# Substitutions in an antibody Fv modelled against Vibrio protein BCT11_17495

The starting design was an antibody Fv that could not be placed with confidence on its target, the UPF0145 protein BCT11_17495 from Vibrio. No binder described here was made or assayed; all structures and outcomes were computed.

Target: MNLEKILMSTTNSIIDGFYIAENKGIVTSSVVSGTNIFRDVFAGFRDVIGGKSQSYTNKIEEIKLEALEGLKTQAIDKSCNAILGVSIDVDEISGGGKSMLMVTAVGTAVVAKSRS

Starting design: VH: DVQLQESGPSLVKPSQTLSLTCSVTGDRVSLHEWSWIRKFPGNRLEYMGYVDIFDETIYNPSLKSRISITRDTSKNQYYLDLNSVTTEDTATYYCANLLRAYWGQGTLVTVSA VL: DIVLTQSPATLSVTPGNSVSLSCRASQSVSTYLHWYQQKSHESPRLLIKAASTRVSGIPSRFSGSGSGTDFTLSINSVETEDFGMYFCQQDYSSLTTFGGGTKLEIK

Folding the sequences together gives this model.
């Protein structure tokens, strides 16, 4: 099963002409990224970051994509070809003067089959 | 579990470039900032610098003209190059993720003619 | 550069006694000061983060205090495995620095 061919949807729906043959349950993926730069951003010391707001956005999107790829890997391990009800959360993990971002993706892995 | 492992030559001649590799398993190099630290004979630690999640670097000013820290996210490795070494650069070199408190075991590099 | 000055350079102690190690910063580092232990032939081990937060798995006889420029690592009832080097480290500035270290040795 090719990772790029796993259908992913935030809804319970797949496209017309398909049905859910099996529901193989919940799949999850978490990705953590850390730098002291996040500590300064979350603490409101933003004056040293000027000009980098797009770079932070791009990195957060990269982390989201990594978490979604993790879901696809778990779906393949369950012999599934689709993941429905996908949800993504971005959280700050902080403590002891250090900050990290955690991105968690969750979905339901299913086997989708053609009606024909 | 995350593991860091330094590799490279244990002996380098003066004026040459000291080049070390840190191989990372259990985490992604692209997702964190990664440091090099060295310990001199006499047990003094010196922070050398880091490469961040944006592939940008901060170096110790005492090393700035001689040091380069780079990474290869496809190999999950990052590197230290220290140019024009002298016997004063003899030290145990560590790769580390300081935010996560992960350290390599260290590698002794001796600079000697 | 933020200079961290540790004192004393060497501290001799009989096991069972308590000690305090000092770290003084050349400018305020808020609470972004961390304590490491390094034994012979080992990598540094983080003991205390953010001045006073003990890392999981570190014995309760280790404690840290201070903020700004003056910091203390305390070891209550030193055990034989506690001998070695102790370093403070700050990451308040973008360039991390280490203190010169305190050697804790048996008296």
């Amino acid at each position: 099963m090719n990772l790029e061919k796993i259908l992913m949807s935030t809804t319970n729906s797949i496209i017309d002409g398909f049905y859910i043959a099996e529901n193989k349950g919940i799949v999850t993926s978490s990705v953590v990224s850390g730098t002291n730069i996040f500590r300064d951003v979350f603490a409101g010391f933003r004056d040293v970051i000027g000009g980098k707001s797009q770079s932070y956005t791009n990195k957060i999107e990269e982390i989201k994509l990594e978490a979604l790829e993790g879901l696809k890997t778990q779906a393949i391990d369950k012999s599934c070809n689709a993941i429905l009800g996908v949800s993504i959360d971005v959280d700050e993990i902080s403590g002891g003067g250090k900050s990290m971002l955690m991105v968690t993706a969750v979905g339901t892995a299913v086997v989708a089959k053609s009606r024909s | 579990d995350v593991q860091l492992q330094e590799s490279g030559p244990s002996l380098v001649k003066p004026s040459q470039t000291l080049s070390l590799t840190c191989s990372v398993t259990g985490d992604r190099v692209s997702l964190h900032e990664w440091s090099w630290i060295r310990k001199f004979p006499g047990n003094r630690l010196e922070y050398m610098g880091y490469v961040d999640i944006f592939d940008e670097t901060i170096y110790n000013p005492s090393l700035k003209s001689r040091i380069s820290i780079t990474r290869d996210t496809s190999k999950n490795q990052y590197y230290l190059d220290l140019n024009s070494v002298t016997t004063e650069d003899t030290a145990t070199y560590y790769c580390a993720n300081l935010l996560r408190a992960y350290w390599g075991q260290g590698t002794l590099v001796t600079v000697s003619a | 550069d933020i200079v961290l000055t540790q004192s004393p350079a060497t501290l001799s102690v009989t096991p069972g006694n308590s000690v305090s190690l000092s770290c003084r910063a050349s400018q305020s580092v808020s609470t972004y000061l961390h304590w490491y232990q390094q034994k012979s032939h080992e990598s540094p081990r983080l003991l205390i983060k953010a001045a006073s937060t003990r890392v999981s798995g570190i014995p309760s006889r280790f404690s840290g205090s201070g903020s700004g420029t003056d910091f203390t690592l305390s070891i209550n009832s030193v055990e034989t495995e506690d001998f070695g080097m102790y370093f403070c480290q700050q990451d308040y500035s973008s360039l991390t620095t280490f203190g010169g270290g305190t050697k804790l040795e048996i008296k």

Numbering runs sequentially along each chain. Binder residues are marked VH or VL, and unmarked residues belong to the target. Each mutant was built from and compared with the incumbent, the best design up to that point.

## CDR-H1 and CDR-H3

The first mutant carried VH H32F/VL Y32N, in CDR-H1 and CDR-L1; without a reliable starting pose, neither original residue had assignable contacts. Its predicted grip on the target neither tightened nor loosened, and the starting design was retained. VH Phe32 lay against Val32, Ser33, Gly34 and Met100, while VL Asn32 only grazed Arg39 and Gly97. These contacts brought no evident advantage.

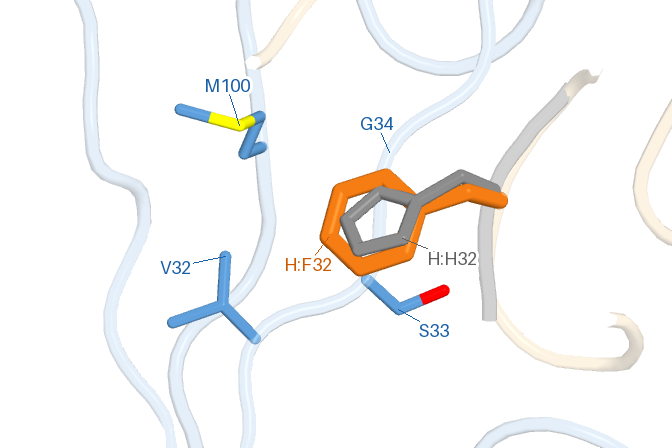
VH H32F is shown with the old side chain in gray, the new one in orange, and target Val32, Ser33, Gly34 and Met100 in blue. Dashes in these pictures mark polar contacts in a single prediction; only those that persist from model to model count as bonds in the text.

VH E33D/L99I altered CDR-H1 and CDR-H3, again at residues with no assignable contacts. The modelled complex seemed more tightly bound, and this mutant became the incumbent. VH Asp33 formed a backbone-to-backbone hydrogen bond with Gly34 and further hydrogen bonds to Thr35 and the backbone of Asn36. VH Ile99 nestled against Gly34, Thr35, Asn36, Lys98 and Met100. The shorter acid and the reshaped hydrophobic side chain may together have let both loops settle on the target's strands.

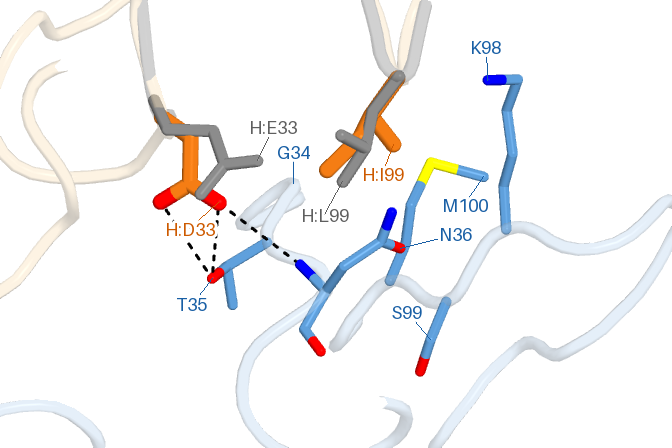
VH E33D/L99I is shown with target Gly34, Thr35, Asn36, Lys98, Ser99 and Met100.

VH I99L restored leucine in place of the isoleucine that touched Gly34 to Asn36, Lys98 and Met100. Predicted binding was worse than the incumbent's, so isoleucine stayed. The mutant no longer had a dependable pose. Because the two residues are isomers, this isolated substitution pointed to shape: branching next to the backbone probably fitted the site better.

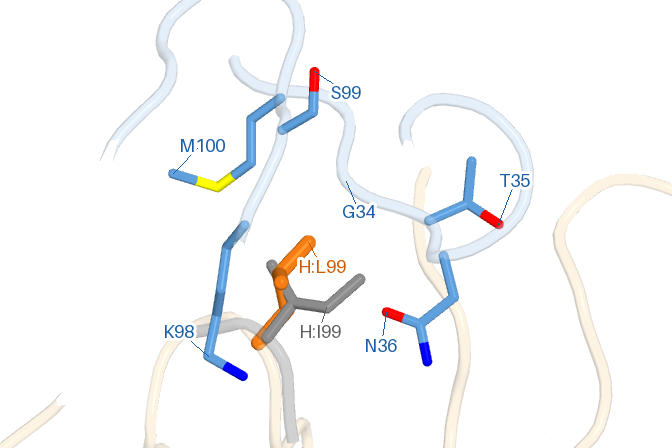
VH I99L is shown with target Gly34, Thr35, Asn36, Lys98, Ser99 and Met100.

## CDR-H2 and position 32 of each chain

VH F54L/I58H changed two CDR-H2 residues. VH Phe54 had rested on the helical residues Ile37, Ser55 and Tyr56, whereas VH Ile58 had no persistent target contact. The computed grip tightened, and both substitutions were carried forward. VH Leu54 touched Ile37 and Ser55, VH His58 found no lasting partner, and VH Leu31 gained contact with Val31. A smaller side chain against the helices may have eased the fit, although the two substitutions were not separated.

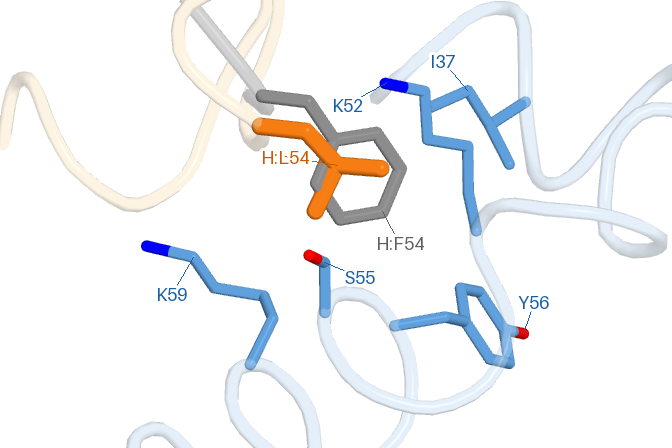
VH F54L is shown with target Ile37, Lys52, Ser55, Tyr56 and Lys59.

VH H32Y replaced a histidine that touched Ser33 and hydrogen-bonded to the backbones of Val32 and Gly34. With tyrosine, the complex was predicted to be more tightly bound, and the mutant became the incumbent. VH Tyr32 lay against Ser33 and Gly34 without those hydrogen bonds, and the VH Ile53 backbone lost its bond to Lys59. The contacts did not readily explain the gain; the larger ring may have covered the strand better.

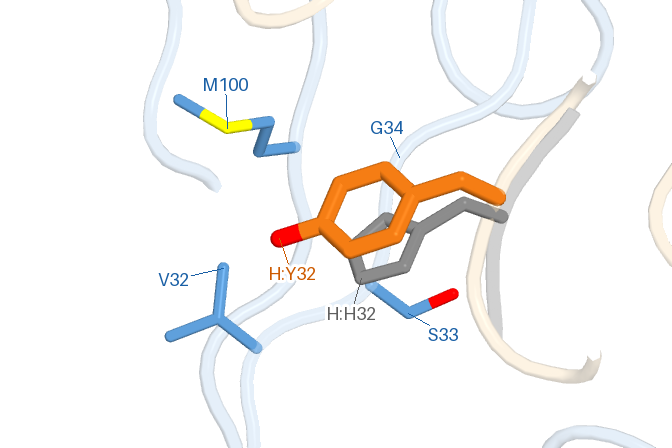
VH H32Y is shown with target Val32, Ser33, Gly34 and Met100.

VH Y32H/VL Y32N exchanged two tyrosines, the VH one lying on Ser33 and Gly34 and the VL one on Arg39 and Gly97. Predicted binding was far worse than that of the incumbent. VH His32 kept both neighbours and hydrogen-bonded to the Gly34 backbone, but VL Asn32 scarcely reached its partners. VH Ile53 gained contact with Ile37, while VH Leu31 lost packing with Ser33, VH Glu56 lost packing with Lys52, and VH Tyr50 lost its hydrogen bond to Asn36. Removing both large rings plausibly unsettled the wider interface.

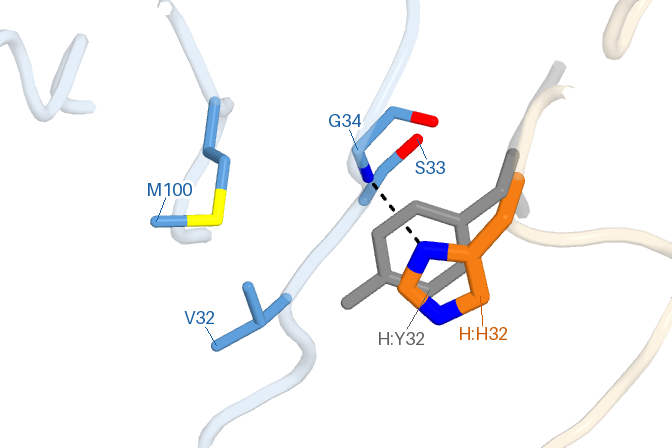
VH Y32H is shown with target Val32, Ser33, Gly34 and Met100.

## The target's charged residues and CDR-L3

In VH E56H/VL T96Y, the original glutamate had formed a salt bridge with Lys52, and the threonine had no regular target partner. The predicted grip loosened, and the incumbent stood. VH His56 made no sustained contact, while VL Tyr96 hydrogen-bonded to Asn36. Loss of the charge pair was a likely cause, though it was not tested alone.

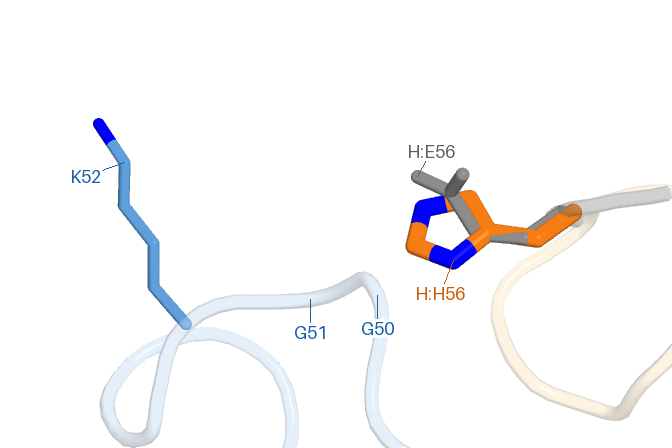
VH E56H is shown with target Gly50, Gly51 and Lys52.

VH R28N/VL T96Y paired the same VL substitution with replacement of an arginine salt-bridged to Glu66. The modelled complex seemed about as tightly bound as before, and neither substitution was kept. VH Asn28 hydrogen-bonded to Glu66. Asn36 gained hydrogen bonds with VL Tyr96 and VL Asp91 but lost that with VH Tyr50. VL Tyr32 left Gly97, and a close approach of like charges between VH Arg71 and Lys59 disappeared. Gains and losses may have cancelled.

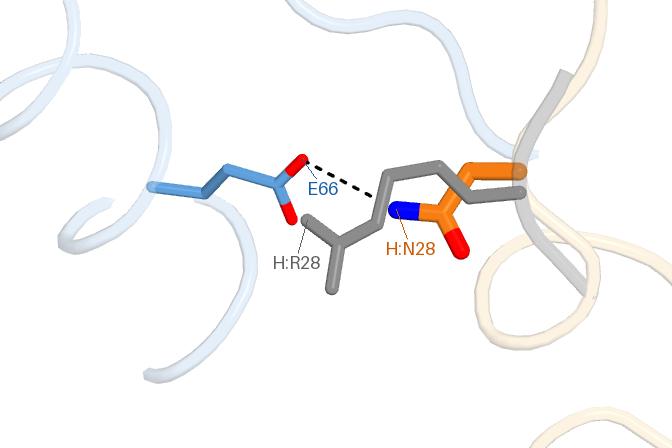
VH R28N is shown with target Glu66.

VH L98Q/VL D91E altered a leucine whose backbone hydrogen-bonded to Lys98, and an aspartate that formed salt bridges with Arg39 and Lys98 and a backbone hydrogen bond to Arg39. Computed binding was on par with that of the incumbent, which was retained. Both backbone bonds survived, but VL Glu91 formed a salt bridge only with Lys98. Bonds made through the main chain need no particular side chain, which may explain some of this tolerance.

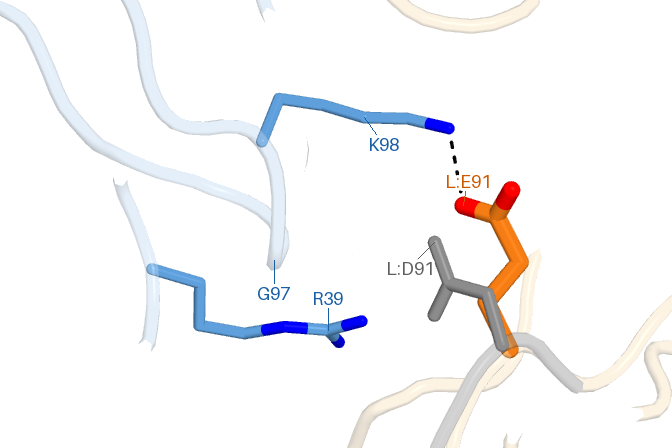
VL D91E is shown with target Arg39, Gly97 and Lys98.

VL L95N replaced a CDR-L3 leucine that had no consistent contact with the target. The predicted grip was essentially unchanged, and leucine remained. Asparagine likewise found no partner, suggesting that the position contributed little to the interface.

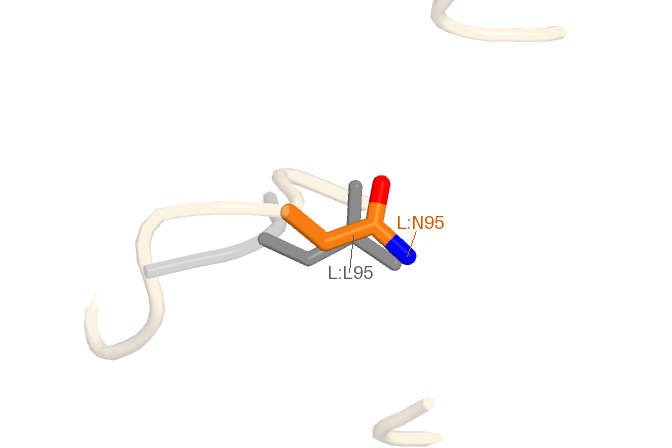
VL L95N is shown with no target residue near enough to draw.

VH S30Y/VL Y92E replaced a serine whose backbone hydrogen-bonded to Lys59 and a tyrosine that only brushed Arg39. The modelled complex seemed more loosely bound, and the mutant was set aside. VH Tyr30 leaned on Lys59 and hydrogen-bonded to Glu66, while VL Glu92 formed no salt bridge and still only skimmed Arg39. Lys59 now bonded to the VH Ile53 backbone and lost contact with VH Leu54. The added bulk may have disturbed this lysine, but either substitution could have been responsible.

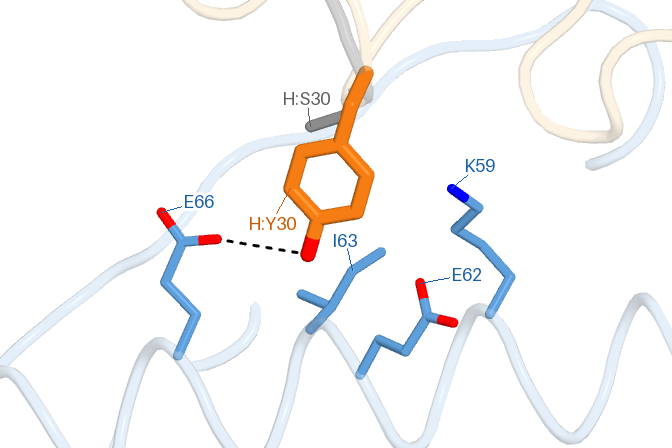
VH S30Y is shown with target Lys59, Glu62, Ile63 and Glu66.

VH R28H/L98Q changed the arginine paired with Glu66 and the leucine whose backbone bonded to Lys98. Predicted binding roughly matched the incumbent's, so nothing was carried forward. VH His28 hardly reached Glu66, and VH Gln98 had no stable contact. VL Tyr32 lost Gly97, and VL Lys49 and VL Ala50 lost Gly96. The contacts did not explain why these losses cost so little.

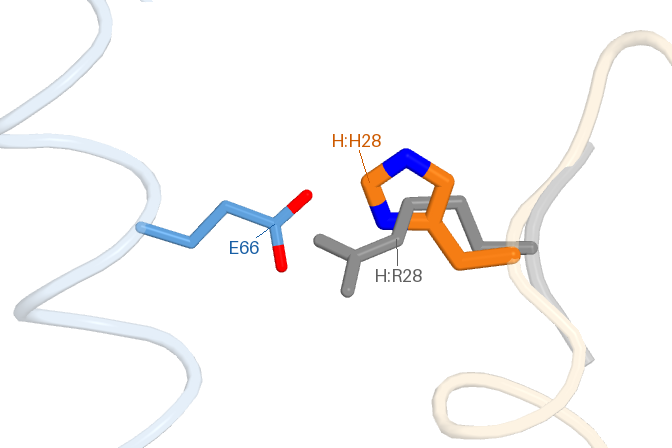
VH R28H is shown with target Glu66.

## VH residues facing the target helices

VH L54Y replaced a leucine that by now sat among Ile37, Ser55, Tyr56 and Lys59. The computed grip loosened, and leucine was kept. VH Tyr54 touched Ile37, Ser55 and Lys59 and hydrogen-bonded to the Tyr56 backbone. However, VH Ser30 lost its backbone bond to Lys59, VH Glu56 its packing with Lys52, and VL Tyr32 its contact with Gly97. Taken with the earlier phenylalanine, this suggested that an aromatic ring was too bulky here.

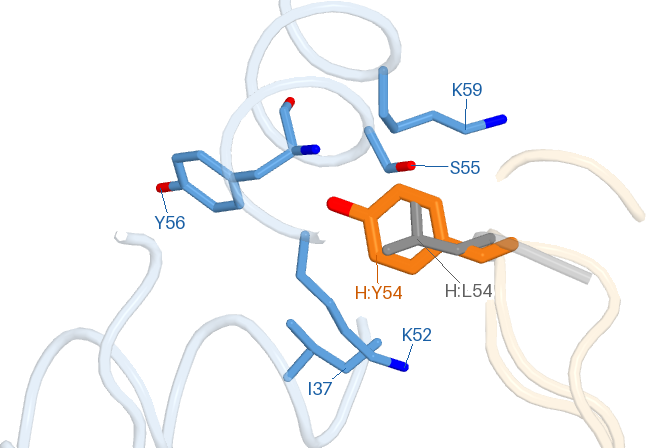
VH L54Y is shown with target Ile37, Lys52, Ser55, Tyr56 and Lys59.

In VH L31Y/Y50F, the original leucine had touched Val31, Ser33 and Ile63, with backbone bonds to Ser33 and Gly34, and the original tyrosine had hydrogen-bonded to Asn36. The complex was predicted to be more loosely bound, and both substitutions were dropped. VH Tyr31 kept the leucine's contacts and added Lys59, Glu62 and Glu66, whereas VH Phe50, lacking a hydroxyl, lost Asn36. VH Ser30 and VH Ile53 each gained an interaction, but VH Asp52 and VH Leu54 both parted from Ile37. Crowding against the helix, the missing hydroxyl, or both may have shifted CDR-H2.

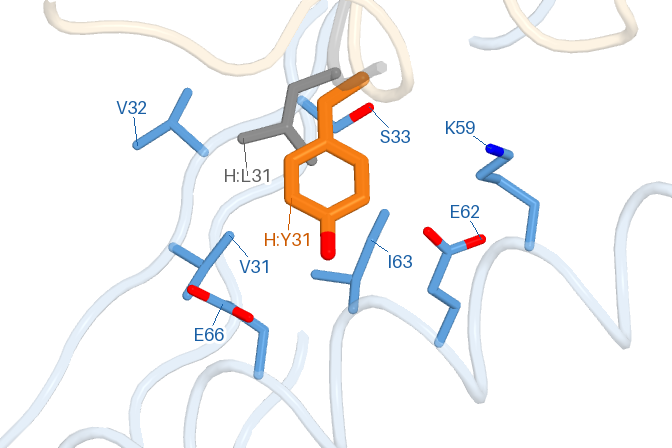
VH L31Y is shown with target Val31, Val32, Ser33, Lys59, Glu62, Ile63 and Glu66.

## VH position 33 and the VL patch at Arg39

VH D33H/VL Y32F replaced the aspartate bonded to Gly34, Thr35 and Asn36 and the tyrosine resting on Arg39 and Gly97. Predicted binding was far worse than the incumbent's. The mutant could not be reliably positioned, so no new contacts could be read. Histidine may have been a poor fit for the aspartate's compact polar site, although its effect was not isolated.

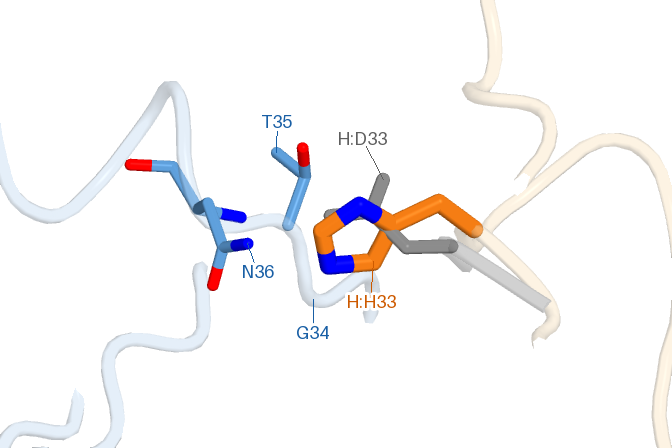
VH D33H is shown with target Gly34, Thr35 and Asn36, with the mutant laid onto the incumbent's pose.

VH S30D/D33Y changed the same aspartate, along with the serine whose backbone bonded to Lys59. The predicted grip loosened greatly, and the incumbent stood. Again no trustworthy pose emerged. Both mutants with a ring at VH position 33 thus pointed to a preference for a short acid, though each carried a second substitution.

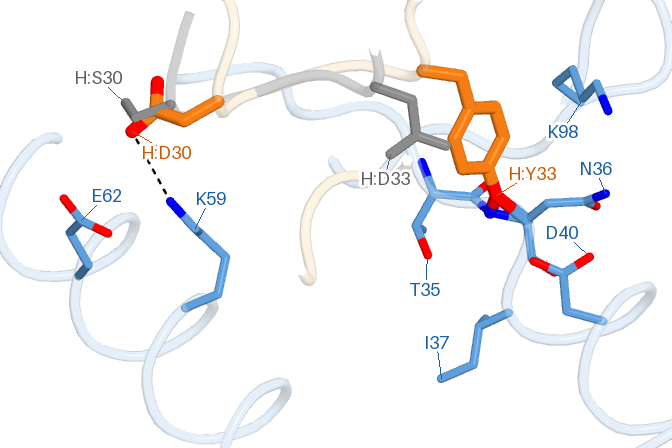
VH S30D/D33Y is shown with target Thr35, Asn36, Ile37, Asp40, Lys59, Glu62 and Lys98.

VL Y32F/D91A altered the tyrosine on Arg39 and Gly97 and the aspartate salt-bridged to Arg39 and Lys98. The modelled complex seemed about as tightly bound, and the incumbent was retained. VL Phe32 touched only Gly97, VL Ala91 kept only the backbone bond to Arg39, and VL Lys49 lost Gly96. The salt bridges were apparently dispensable, or their loss was offset as VH Arg71 and the like-charged Lys59 moved apart.

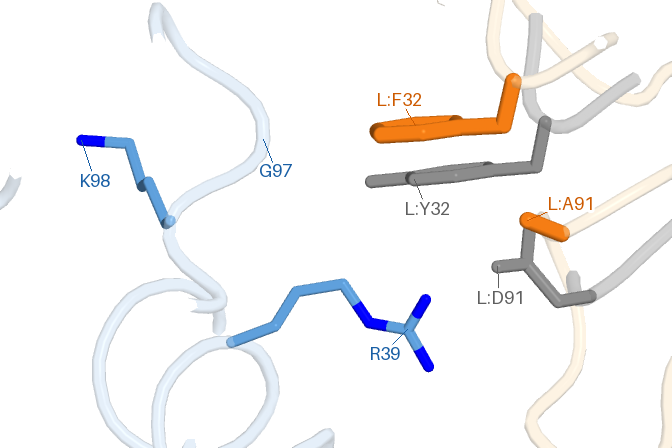
VL Y32F/D91A is shown with target Arg39, Gly97 and Lys98.

## The interface as a whole

The best design carried VH H32Y/E33D/F54L/I58H/L99I with an unchanged VL. It was predicted to bind far better than the starting design, and its interface was modelled with moderate confidence.

Final design: VH: DVQLQESGPSLVKPSQTLSLTCSVTGDRVSLYDWSWIRKFPGNRLEYMGYVDILDETHYNPSLKSRISITRDTSKNQYYLDLNSVTTEDTATYYCANLIRAYWGQGTLVTVSA VL: DIVLTQSPATLSVTPGNSVSLSCRASQSVSTYLHWYQQKSHESPRLLIKAASTRVSGIPSRFSGSGSGTDFTLSINSVETEDFGMYFCQQDYSSLTTFGGGTKLEIK

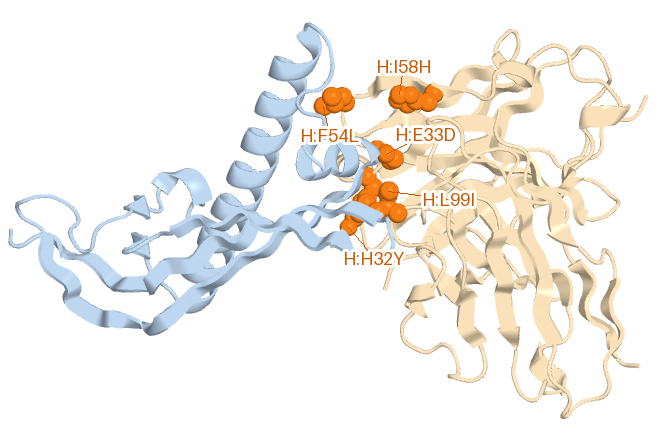
The whole final complex is shown with the target in pale blue, the binder in pale orange, and side chains that differ from the start as orange spheres.

The predictions favored a binder whose CDR-H1 backbone paired with the target strand at Gly34, supported by closely fitting side chains. Single substitutions gave the clearest evidence: tyrosine over histidine at VH 32, isoleucine over leucine at VH 99, and leucine over tyrosine at VH 54. Paired substitutions suggested keeping the short acid VH Asp33 at Thr35 and Asn36, aliphatic VH Leu31 on the strand, the VH Tyr50 hydroxyl at Asn36, acidic VH Glu56 opposite Lys52, and an aromatic ring at VL 32. VH positions 28 and 98 and VL positions 91 and 95 tolerated the replacements tried. The predictions disfavored mutants that placed rings at VH 30, 31 or 54, even when these added contacts, and most strongly those with a ring at VH 33.